User: Which surface of the target, a bacterial BrnT family toxin, does this 84-residue minibinder cover?

Target: MEFEWDEGKRESNWQKHGVDFEDITPIFETDPVQWIDNRKNYGEERVNVLGEVEGDIFFVTYTKRNTKYRLISARRANSRERRKYYQSLLGRMETDEGQN

Starting binder: QIFLRLYILAKLIAHLIKMAKDPKKKKAAKRLARQILQLLDDLEDEVKYEKKHGHHHHGGIDYDAVLKIVHTSRAFVKAIKKKV

Backbone model:
């Protein structure tokens, strides 16, 4: 996967959330939960991501531009978002167990 | 809903027990244990808030019983995590 971002947005995200875009890209390697944000007031299609990086659950938003994933924001997940992630994790683990 | 969260918790702990028995899954078991502990912390906070501020009784939930389950589960998961 190729990633991109605006450097000003990277800096503001760090100041606001304490999360660096460069450190968050591994989230796509841990089978994250993803869904499209249906709020059309953004003017472009955005994808929401819940995934794990180094033991913490993060909420990331990106849009796909050409062949690259453009990161828009990244922060630690709140408790409701963590519940969504764990529910999805359980569903995947139950599917894997059924293969025995 | 508290019952759904208890269901998810129970199923994840069952998976942890299975993973902890497999030497090839030691890192995955530690990771799952950390995730379960966070889920328990989140549930405990919600239950304490509902017990303190809830204007009552959503079908007769026994909040003290739920907190006992949380505390016992936390101790069990911590023991597994340490052993692995």
């Amino acid at each position: 996967m190729e990633f991109e971002w605006d450097e000003g947005k990277r800096e503001s995200n760090w100041q606001k959330h304490g999360v660096d875009f460069e450190d968050i890209t591994p989230i796509f390697e841990t089978d994250p939960v993803q869904w499209i944000d249906n709020r059309k007031n953004y003017g472009e299609e955005r994808v929401n991501v819940l995934g794990e990086v180094e033991g913490d659950i993060f909420f990331v938003t990106y849009t796909k531009r050409n062949t690259k994933y453009r990161l828009i924001s990244a922060r630690r997940a709140n408790s409701r978002e963590r519940r969504k992630y764990y529910q999805s994790l359980l569903g995947r683990m139950e599917t894997d167990e059924g293969q025995n | 809903q508290i019952f759904l969260r208890l269901y998810i918790l129970a199923k994840l702990i069952a998976h942890l027990i299975k993973m902890a028995k497999d030497p090839k899954k030691k890192k995955a078991a530690k990771r799952l244990a950390r995730q379960i502990l966070q889920l328990l912390d989140d549930l405990e906070d919600e239950v304490k808030y509902e017990k303190k501020h809830g204007h009552h009784h959503h079908g007769g939930i026994d909040y003290d019983a739920v907190l006992k389950i949380v505390h016992t589960s936390r101790a069990f998961v911590k023991a597994i995590k340490k052993k692995v």

Reply: It covers a helix near the target's C-terminus and part of a neighboring strand. Binder helix 1 runs from target R83 past L90 to E97, while helix 2 meets target E52, R82 and Y86. All structures and binding outcomes here are computed predictions, with no experimental measurement behind them.

User: The starting binder is our working design, and the first step is R5K with L39I. R5, in helix 1, rests against the like-charged target R83, and L39, in helix 2, against target Y86. Would these mutations leave it binding any differently?

Reply: Yes, more weakly, by prediction. No reliable bound arrangement emerges, so contacts cannot explain the cost of these conservative changes.

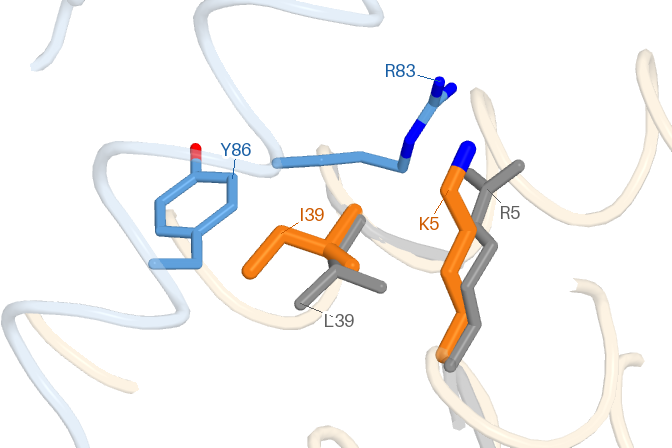
R5K and L39I overlaid on the earlier pose near target R83 and Y86, with old side chains gray, new ones orange and target residues blue. Here and below, any dashes link polar atoms that lie close in one sampled model; a bond that most other predictions lack is treated as absent in the text.

User: What's the likely effect of L12F with L39V? L12, in helix 1, touches target L90, and L39 touches target Y86.

Reply: Likely no real change in predicted binding, so neither is kept. F12 reaches target Y86, L89, L90 and M93, and V39 still meets Y86. Touching more residues need not improve a design, though the two effects could also cancel.

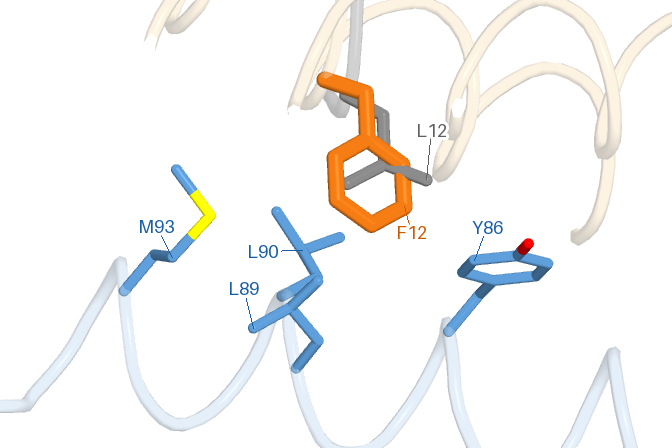
L12F beside target Y86, L89, L90 and M93.

User: I8, in helix 1, lies against target Q87 and L90, and Q38, in helix 2, against target R82. Would I8S with Q38R count as affinity-maturing?

Reply: No, the pair erodes predicted affinity, and the binder's placement is uncertain. Serine may give up nonpolar contact, while arginine may be repelled by target R82.

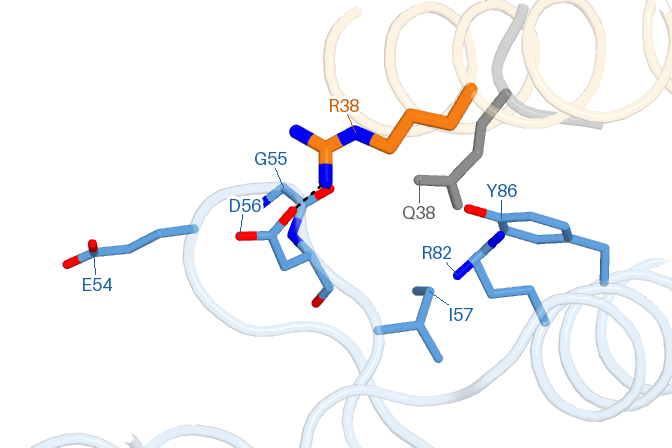
Q38R near target D56, I57, R82 and Y86.

User: Evaluate H15R with D42W. H15, in helix 1, touches target M93 and E97 and hydrogen-bonds to E94. D42, in helix 2, forms a salt bridge with target R82.

Reply: Computed affinity decreases, and there is no dependable pose to inspect. Tryptophan cannot form that salt bridge, and arginine may fit poorly in the histidine's place.

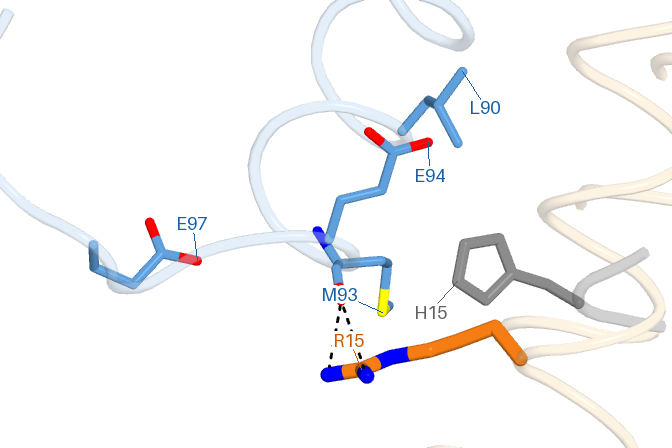
H15R beside target L90, M93, E94 and E97.

User: Q35, in helix 2, hydrogen-bonds to target E52 and touches Y86, while Q38 leans on target R82. Would Q35S with Q38H alter binding?

Reply: No, predicted binding is essentially the same, and the working design stays. S35 hydrogen-bonds to target Y85. H38 bonds to the backbone of target G55 and contacts D56, I57 and Y86. Binder R31 loses its salt bridge to target E52, perhaps offsetting these additions.

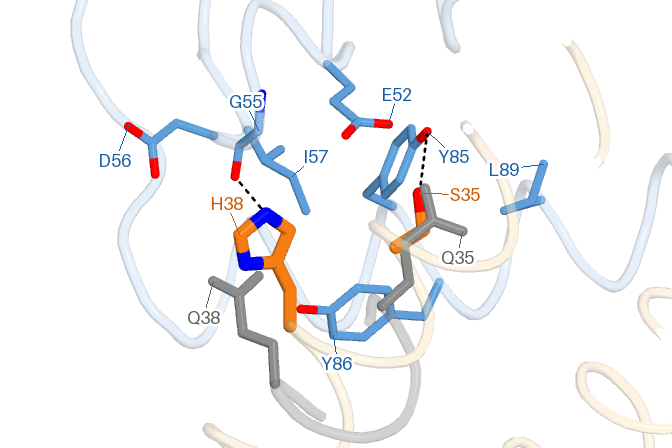
Q35S and Q38H among target E52, G55, D56, Y85 and Y86.

User: What should I expect from I8L with R34K? I8 contacts target Q87 and L90, and R34, in helix 2, only grazes target E52 and G55.

Reply: A gain in binding is expected, and this becomes the working design. K34 forms a salt bridge with target D56, hydrogen-bonds to the E54 backbone and rests on G55. L8 meets target Q87, while binder Q35 trades its bond to target E52 for contact with G55 and I57. Lysine seems suited to this acidic turn, though its share cannot be separated from the leucine's.

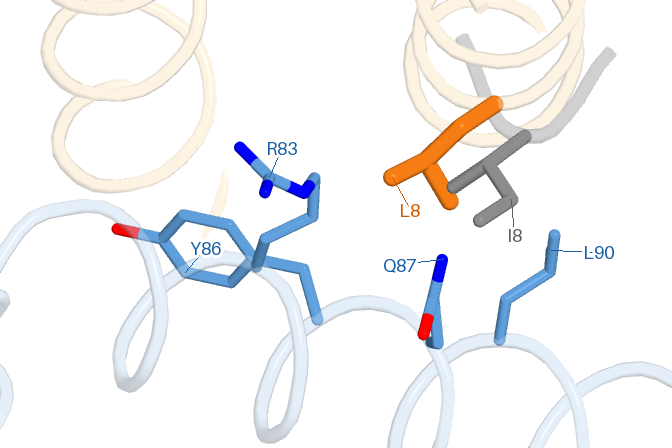
I8L near target R83, Y86, Q87 and L90.

User: Would M19I with D42N mature affinity? M19, in helix 1, has no consistent target contact, and D42 touches target S79 and pairs with R82.

Reply: No, predicted affinity falls sharply, with no trustworthy pose. Asparagine keeps aspartate's size but removes the charge facing target R82, a plausible cost. M19I might also disturb the binder's own fold.

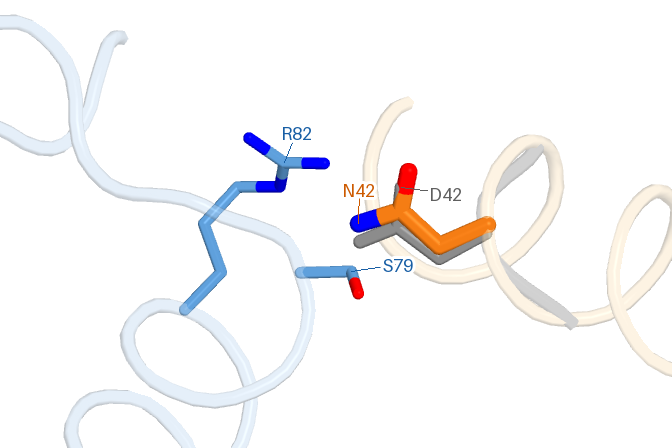
D42N overlaid on the earlier pose, beside target S79 and R82.

User: Assess L32I with L39V. L32, in helix 2, makes no lasting contact with the target, and L39 sits against target Y86.

Reply: Modelled affinity decreases greatly, and the binder cannot be placed reliably. L39V is tolerated alongside L12F, so context may matter. Two beta-branched residues, both poorer helix formers than leucine, could unsettle helix 2.

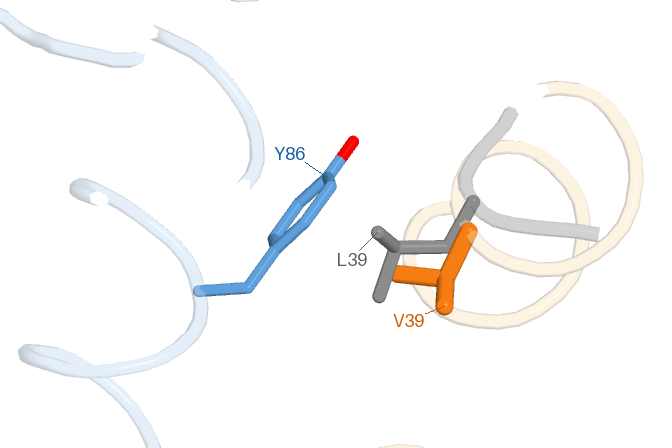
L39V beside target Y86.

User: Q1, at the binder's N-terminal tip, has no regular partner, and Q35 touches target G55, I57 and Y86. Would Q1M with Q35I make it bind differently?

Reply: Yes, much more strongly in the prediction, and both carry forward. M1 has no regular partner either, while I35 nestles among target E52, G55, Y86 and L89. Binder L12 now reaches target L89, and D42 and the L39 backbone hydrogen-bond to target Y86. A nonpolar side chain plausibly suits the patch around that tyrosine, although neither mutation is tested alone.

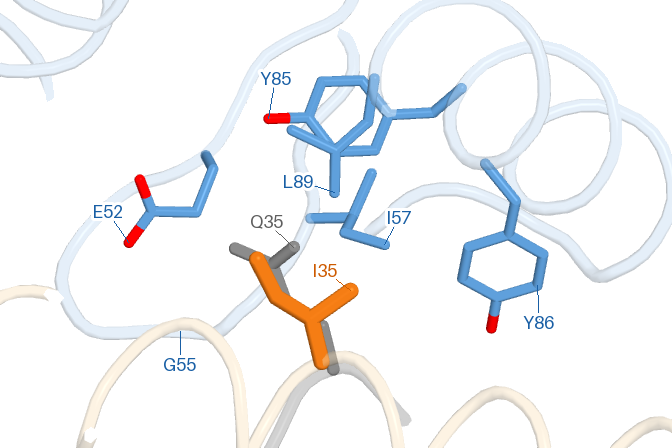
Q35I among target E52, G55, Y86 and L89.

User: What's the likely effect of I35T with L39M? I35 occupies that patch, and L39 touches target Y86 and bonds to it through the backbone.

Reply: A large loss in binding is predicted. T35 and M39 each contact only target Y86, and binder K34 loses its salt bridge to target D56. Threonine may be too small and polar to replace isoleucine, though methionine could contribute.

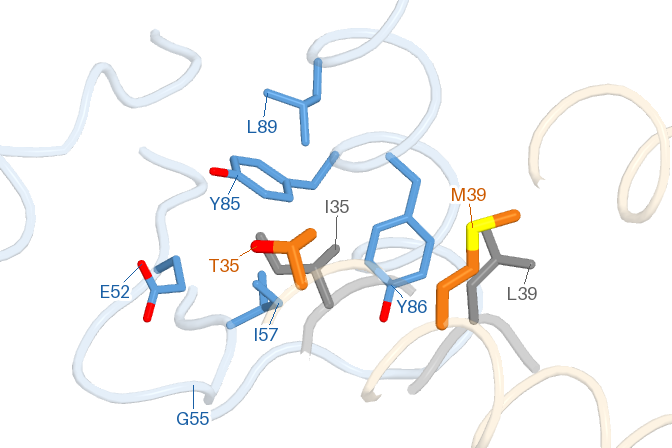
I35T and L39M near target E52, G55, Y86 and L89.

User: L32 now touches target M93, while D42 pairs with target R82 and hydrogen-bonds to Y86. Is L32V with D42K an affinity-maturing step?

Reply: No, it severely erodes computed affinity and leaves the pose unresolved. Lysine puts a positive charge opposite target R82, probably turning attraction into repulsion, and valine may fall short of target M93 or weaken the helix.

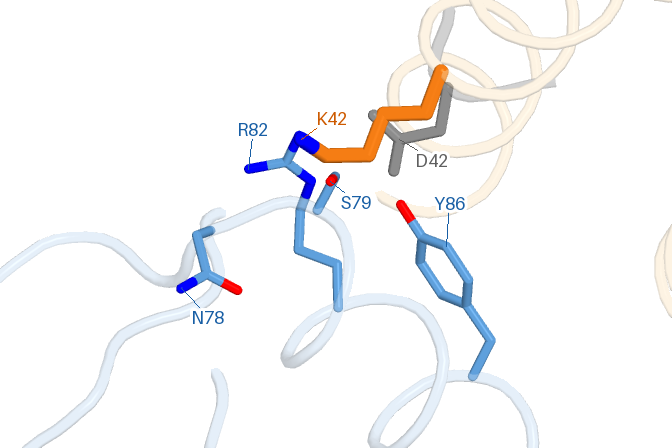
D42K overlaid on the earlier pose, near target S79, R82 and Y86.

User: Evaluate K34Y with Q38E. K34 engages target E54, G55 and D56, and Q38 rests on target R82.

Reply: Predicted affinity decreases steeply. E38 gains a salt bridge to target R82 and a hydrogen bond to Y86, but Y34 finds no stable partner. Binder L12 and H15 also lose packing against target L89 and E97, respectively. The new bonds apparently cannot make up for releasing the acidic turn and loosening helix 1.

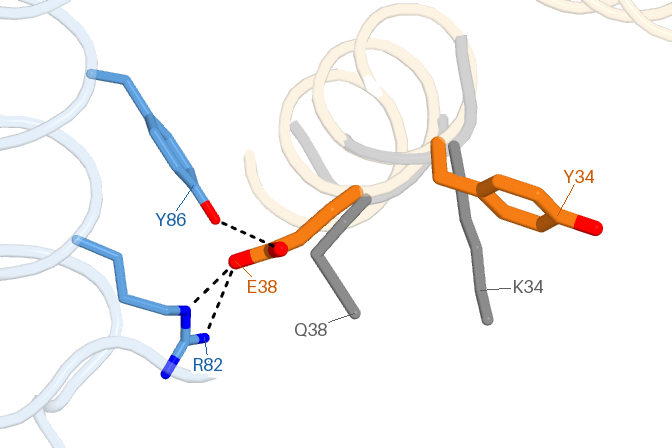
K34Y and Q38E with target R82 and Y86, the old binder overlaid on the new pose.

User: Would L8A with K34L change binding? Here L8 lies against target Y86 and L90, and K34 holds the target's turn from E54 to D56.

Reply: Yes, it is expected to be far weaker, and no convincing complex emerges. Alanine offers less nonpolar surface, and leucine can make neither of lysine's polar bonds, so either could be responsible.

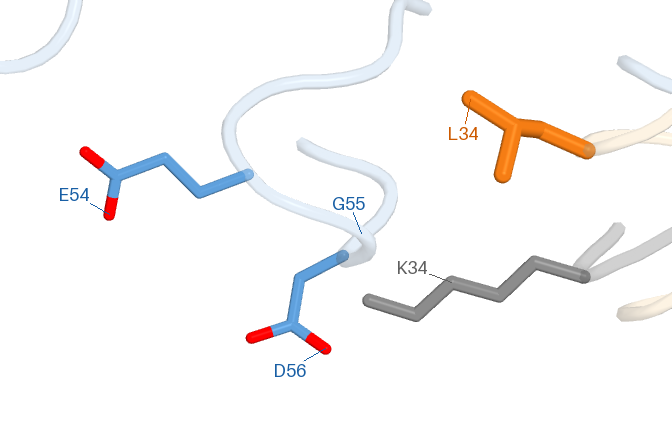
K34L beside target E54, G55 and D56.

User: R5 still sits against the positive target R83, and L39 meets target Y86 through side chain and backbone. What is R5Y with L39G likely to do?

Reply: It brings a predicted gain in binding and becomes the working design. Y5 hydrogen-bonds to target R83 and lies against both R83 and Y86. G39 keeps the backbone bond, and binder M1 now touches target R83. Replacing a repelling charge with an aromatic ring may help, but the two mutations' effects are not separated.

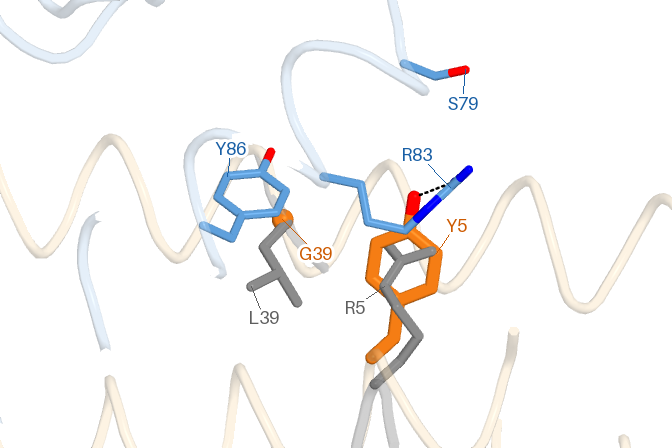
R5Y and L39G near target S79, R83 and Y86.

User: Would Y7L with D42W be considered affinity-maturing? Y7, in helix 1, just brushes target L90, and D42 bonds to target R82 and Y86.

Reply: No, modelled affinity erodes badly. L7 has no consistent contact, and W42 lies against target I57, R82 and Y86 without aspartate's salt bridge or hydrogen bond. Binder H15 also loses its bond to target E94. Bulk seems a poor substitute for charge pairing, in line with the other steps that replace D42.

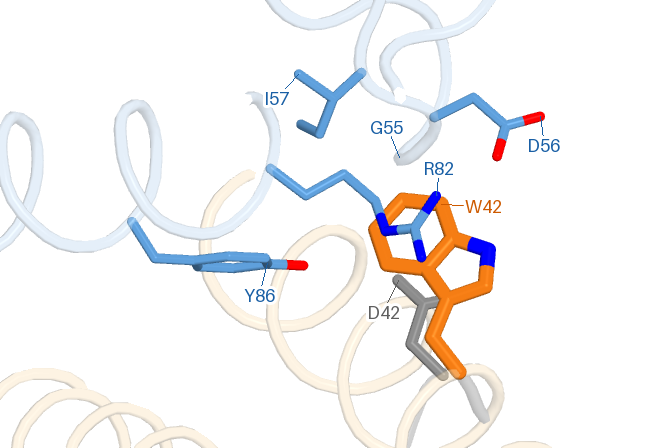
D42W near target I57, R82 and Y86, the old binder overlaid on the new pose.

User: Judge the effect of M1Y with I35N. M1 touches target R83, and I35 contacts target E52, G55, Y86 and L89.

Reply: Computed affinity decreases greatly. Y1 scarcely reaches target R83. N35 hydrogen-bonds to target E52 and, through its backbone, Y86, but no longer touches G55 or L89. This again suggests that the patch favors nonpolar packing, though M1Y may share the cost.

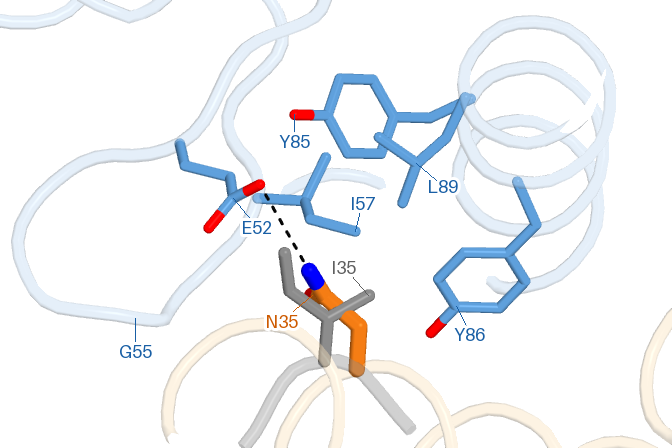
I35N among target E52, G55, Y86 and L89.

User: M1 rests on target R83, and G39 offers only its backbone bond to target Y86. Would M1Q with G39M leave binding any different?

Reply: No, essentially no different by prediction, so the working design stands. Q1 touches and hydrogen-bonds to target R83, and M39 keeps the backbone bond while adding contact with target Y86. Both positions appear to have some latitude.

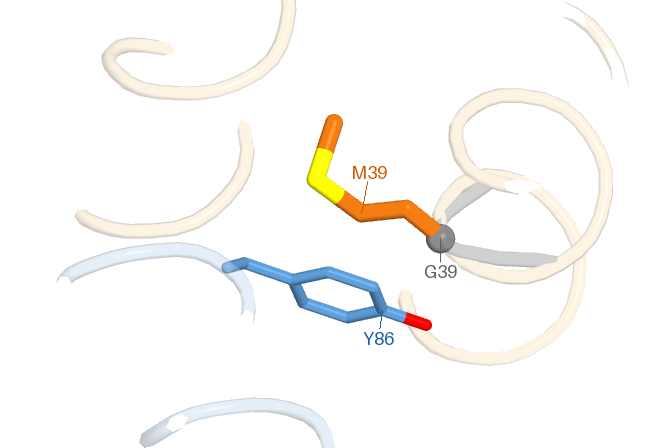
G39M beside target Y86.

User: What's the likely result of M1Y with H15S? M1 contacts target R83, while H15 touches target M93 and E97 and hydrogen-bonds to E94 and E97.

Reply: A large predicted loss in binding. Y1 makes no lasting contact, S15 only skims target M93, and binder L12 shifts from target L90 to M93. Serine is probably too short to reach the histidine's partners, although its effect is not isolated.

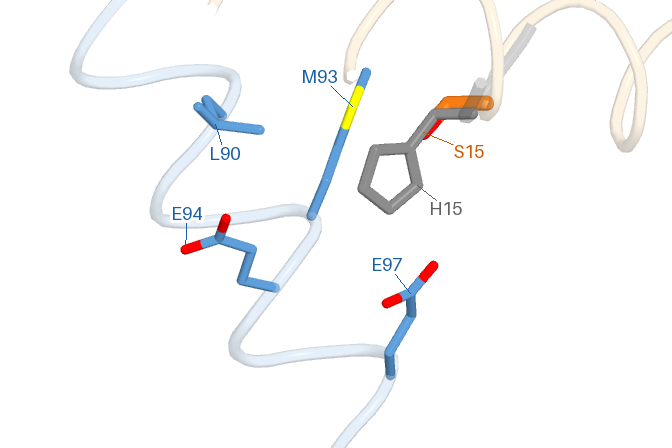
H15S beside target L90, M93, E94 and E97.

User: Which design is best overall?

Reply: The one carrying Q1M, R5Y, I8L, R34K, Q35I and L39G. It is predicted to bind far better than the start, with a confidently modelled interface.

Final binder: MIFLYLYLLAKLIAHLIKMAKDPKKKKAAKRLAKIILQGLDDLEDEVKYEKKHGHHHHGGIDYDAVLKIVHTSRAFVKAIKKKV

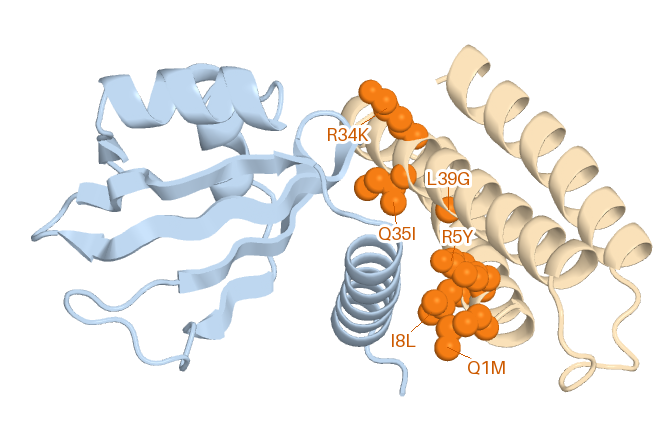
The whole final complex, with the target pale blue, the binder pale orange and side chains that differ from the start as orange spheres.

User: What does this target want from a binder?

Reply: The mutations come in pairs, so preferences at single positions are inferences. The predictions favor a nonpolar center, with binder I35, L8 and L12 covering target Y86, L89 and L90, surrounded by matched polar groups. These are lysine at 34 for target D56 and its turn, aspartate at 42 for target R82 and Y86, and histidine at 15 for target E94 and E97. An uncharged aromatic at 5 suits target R83, and binder K18 and R31 add salt bridges to target E97 and E52. Position 39 accepts glycine or methionine, keeping its backbone bond to target Y86 with either.

The predictions disfavor variants that put a polar residue at 35, shrink 8, replace H15, remove the charge at 34 or 42, or add beta-branching at 32. Avoid giving up those interactions merely to add contacts elsewhere.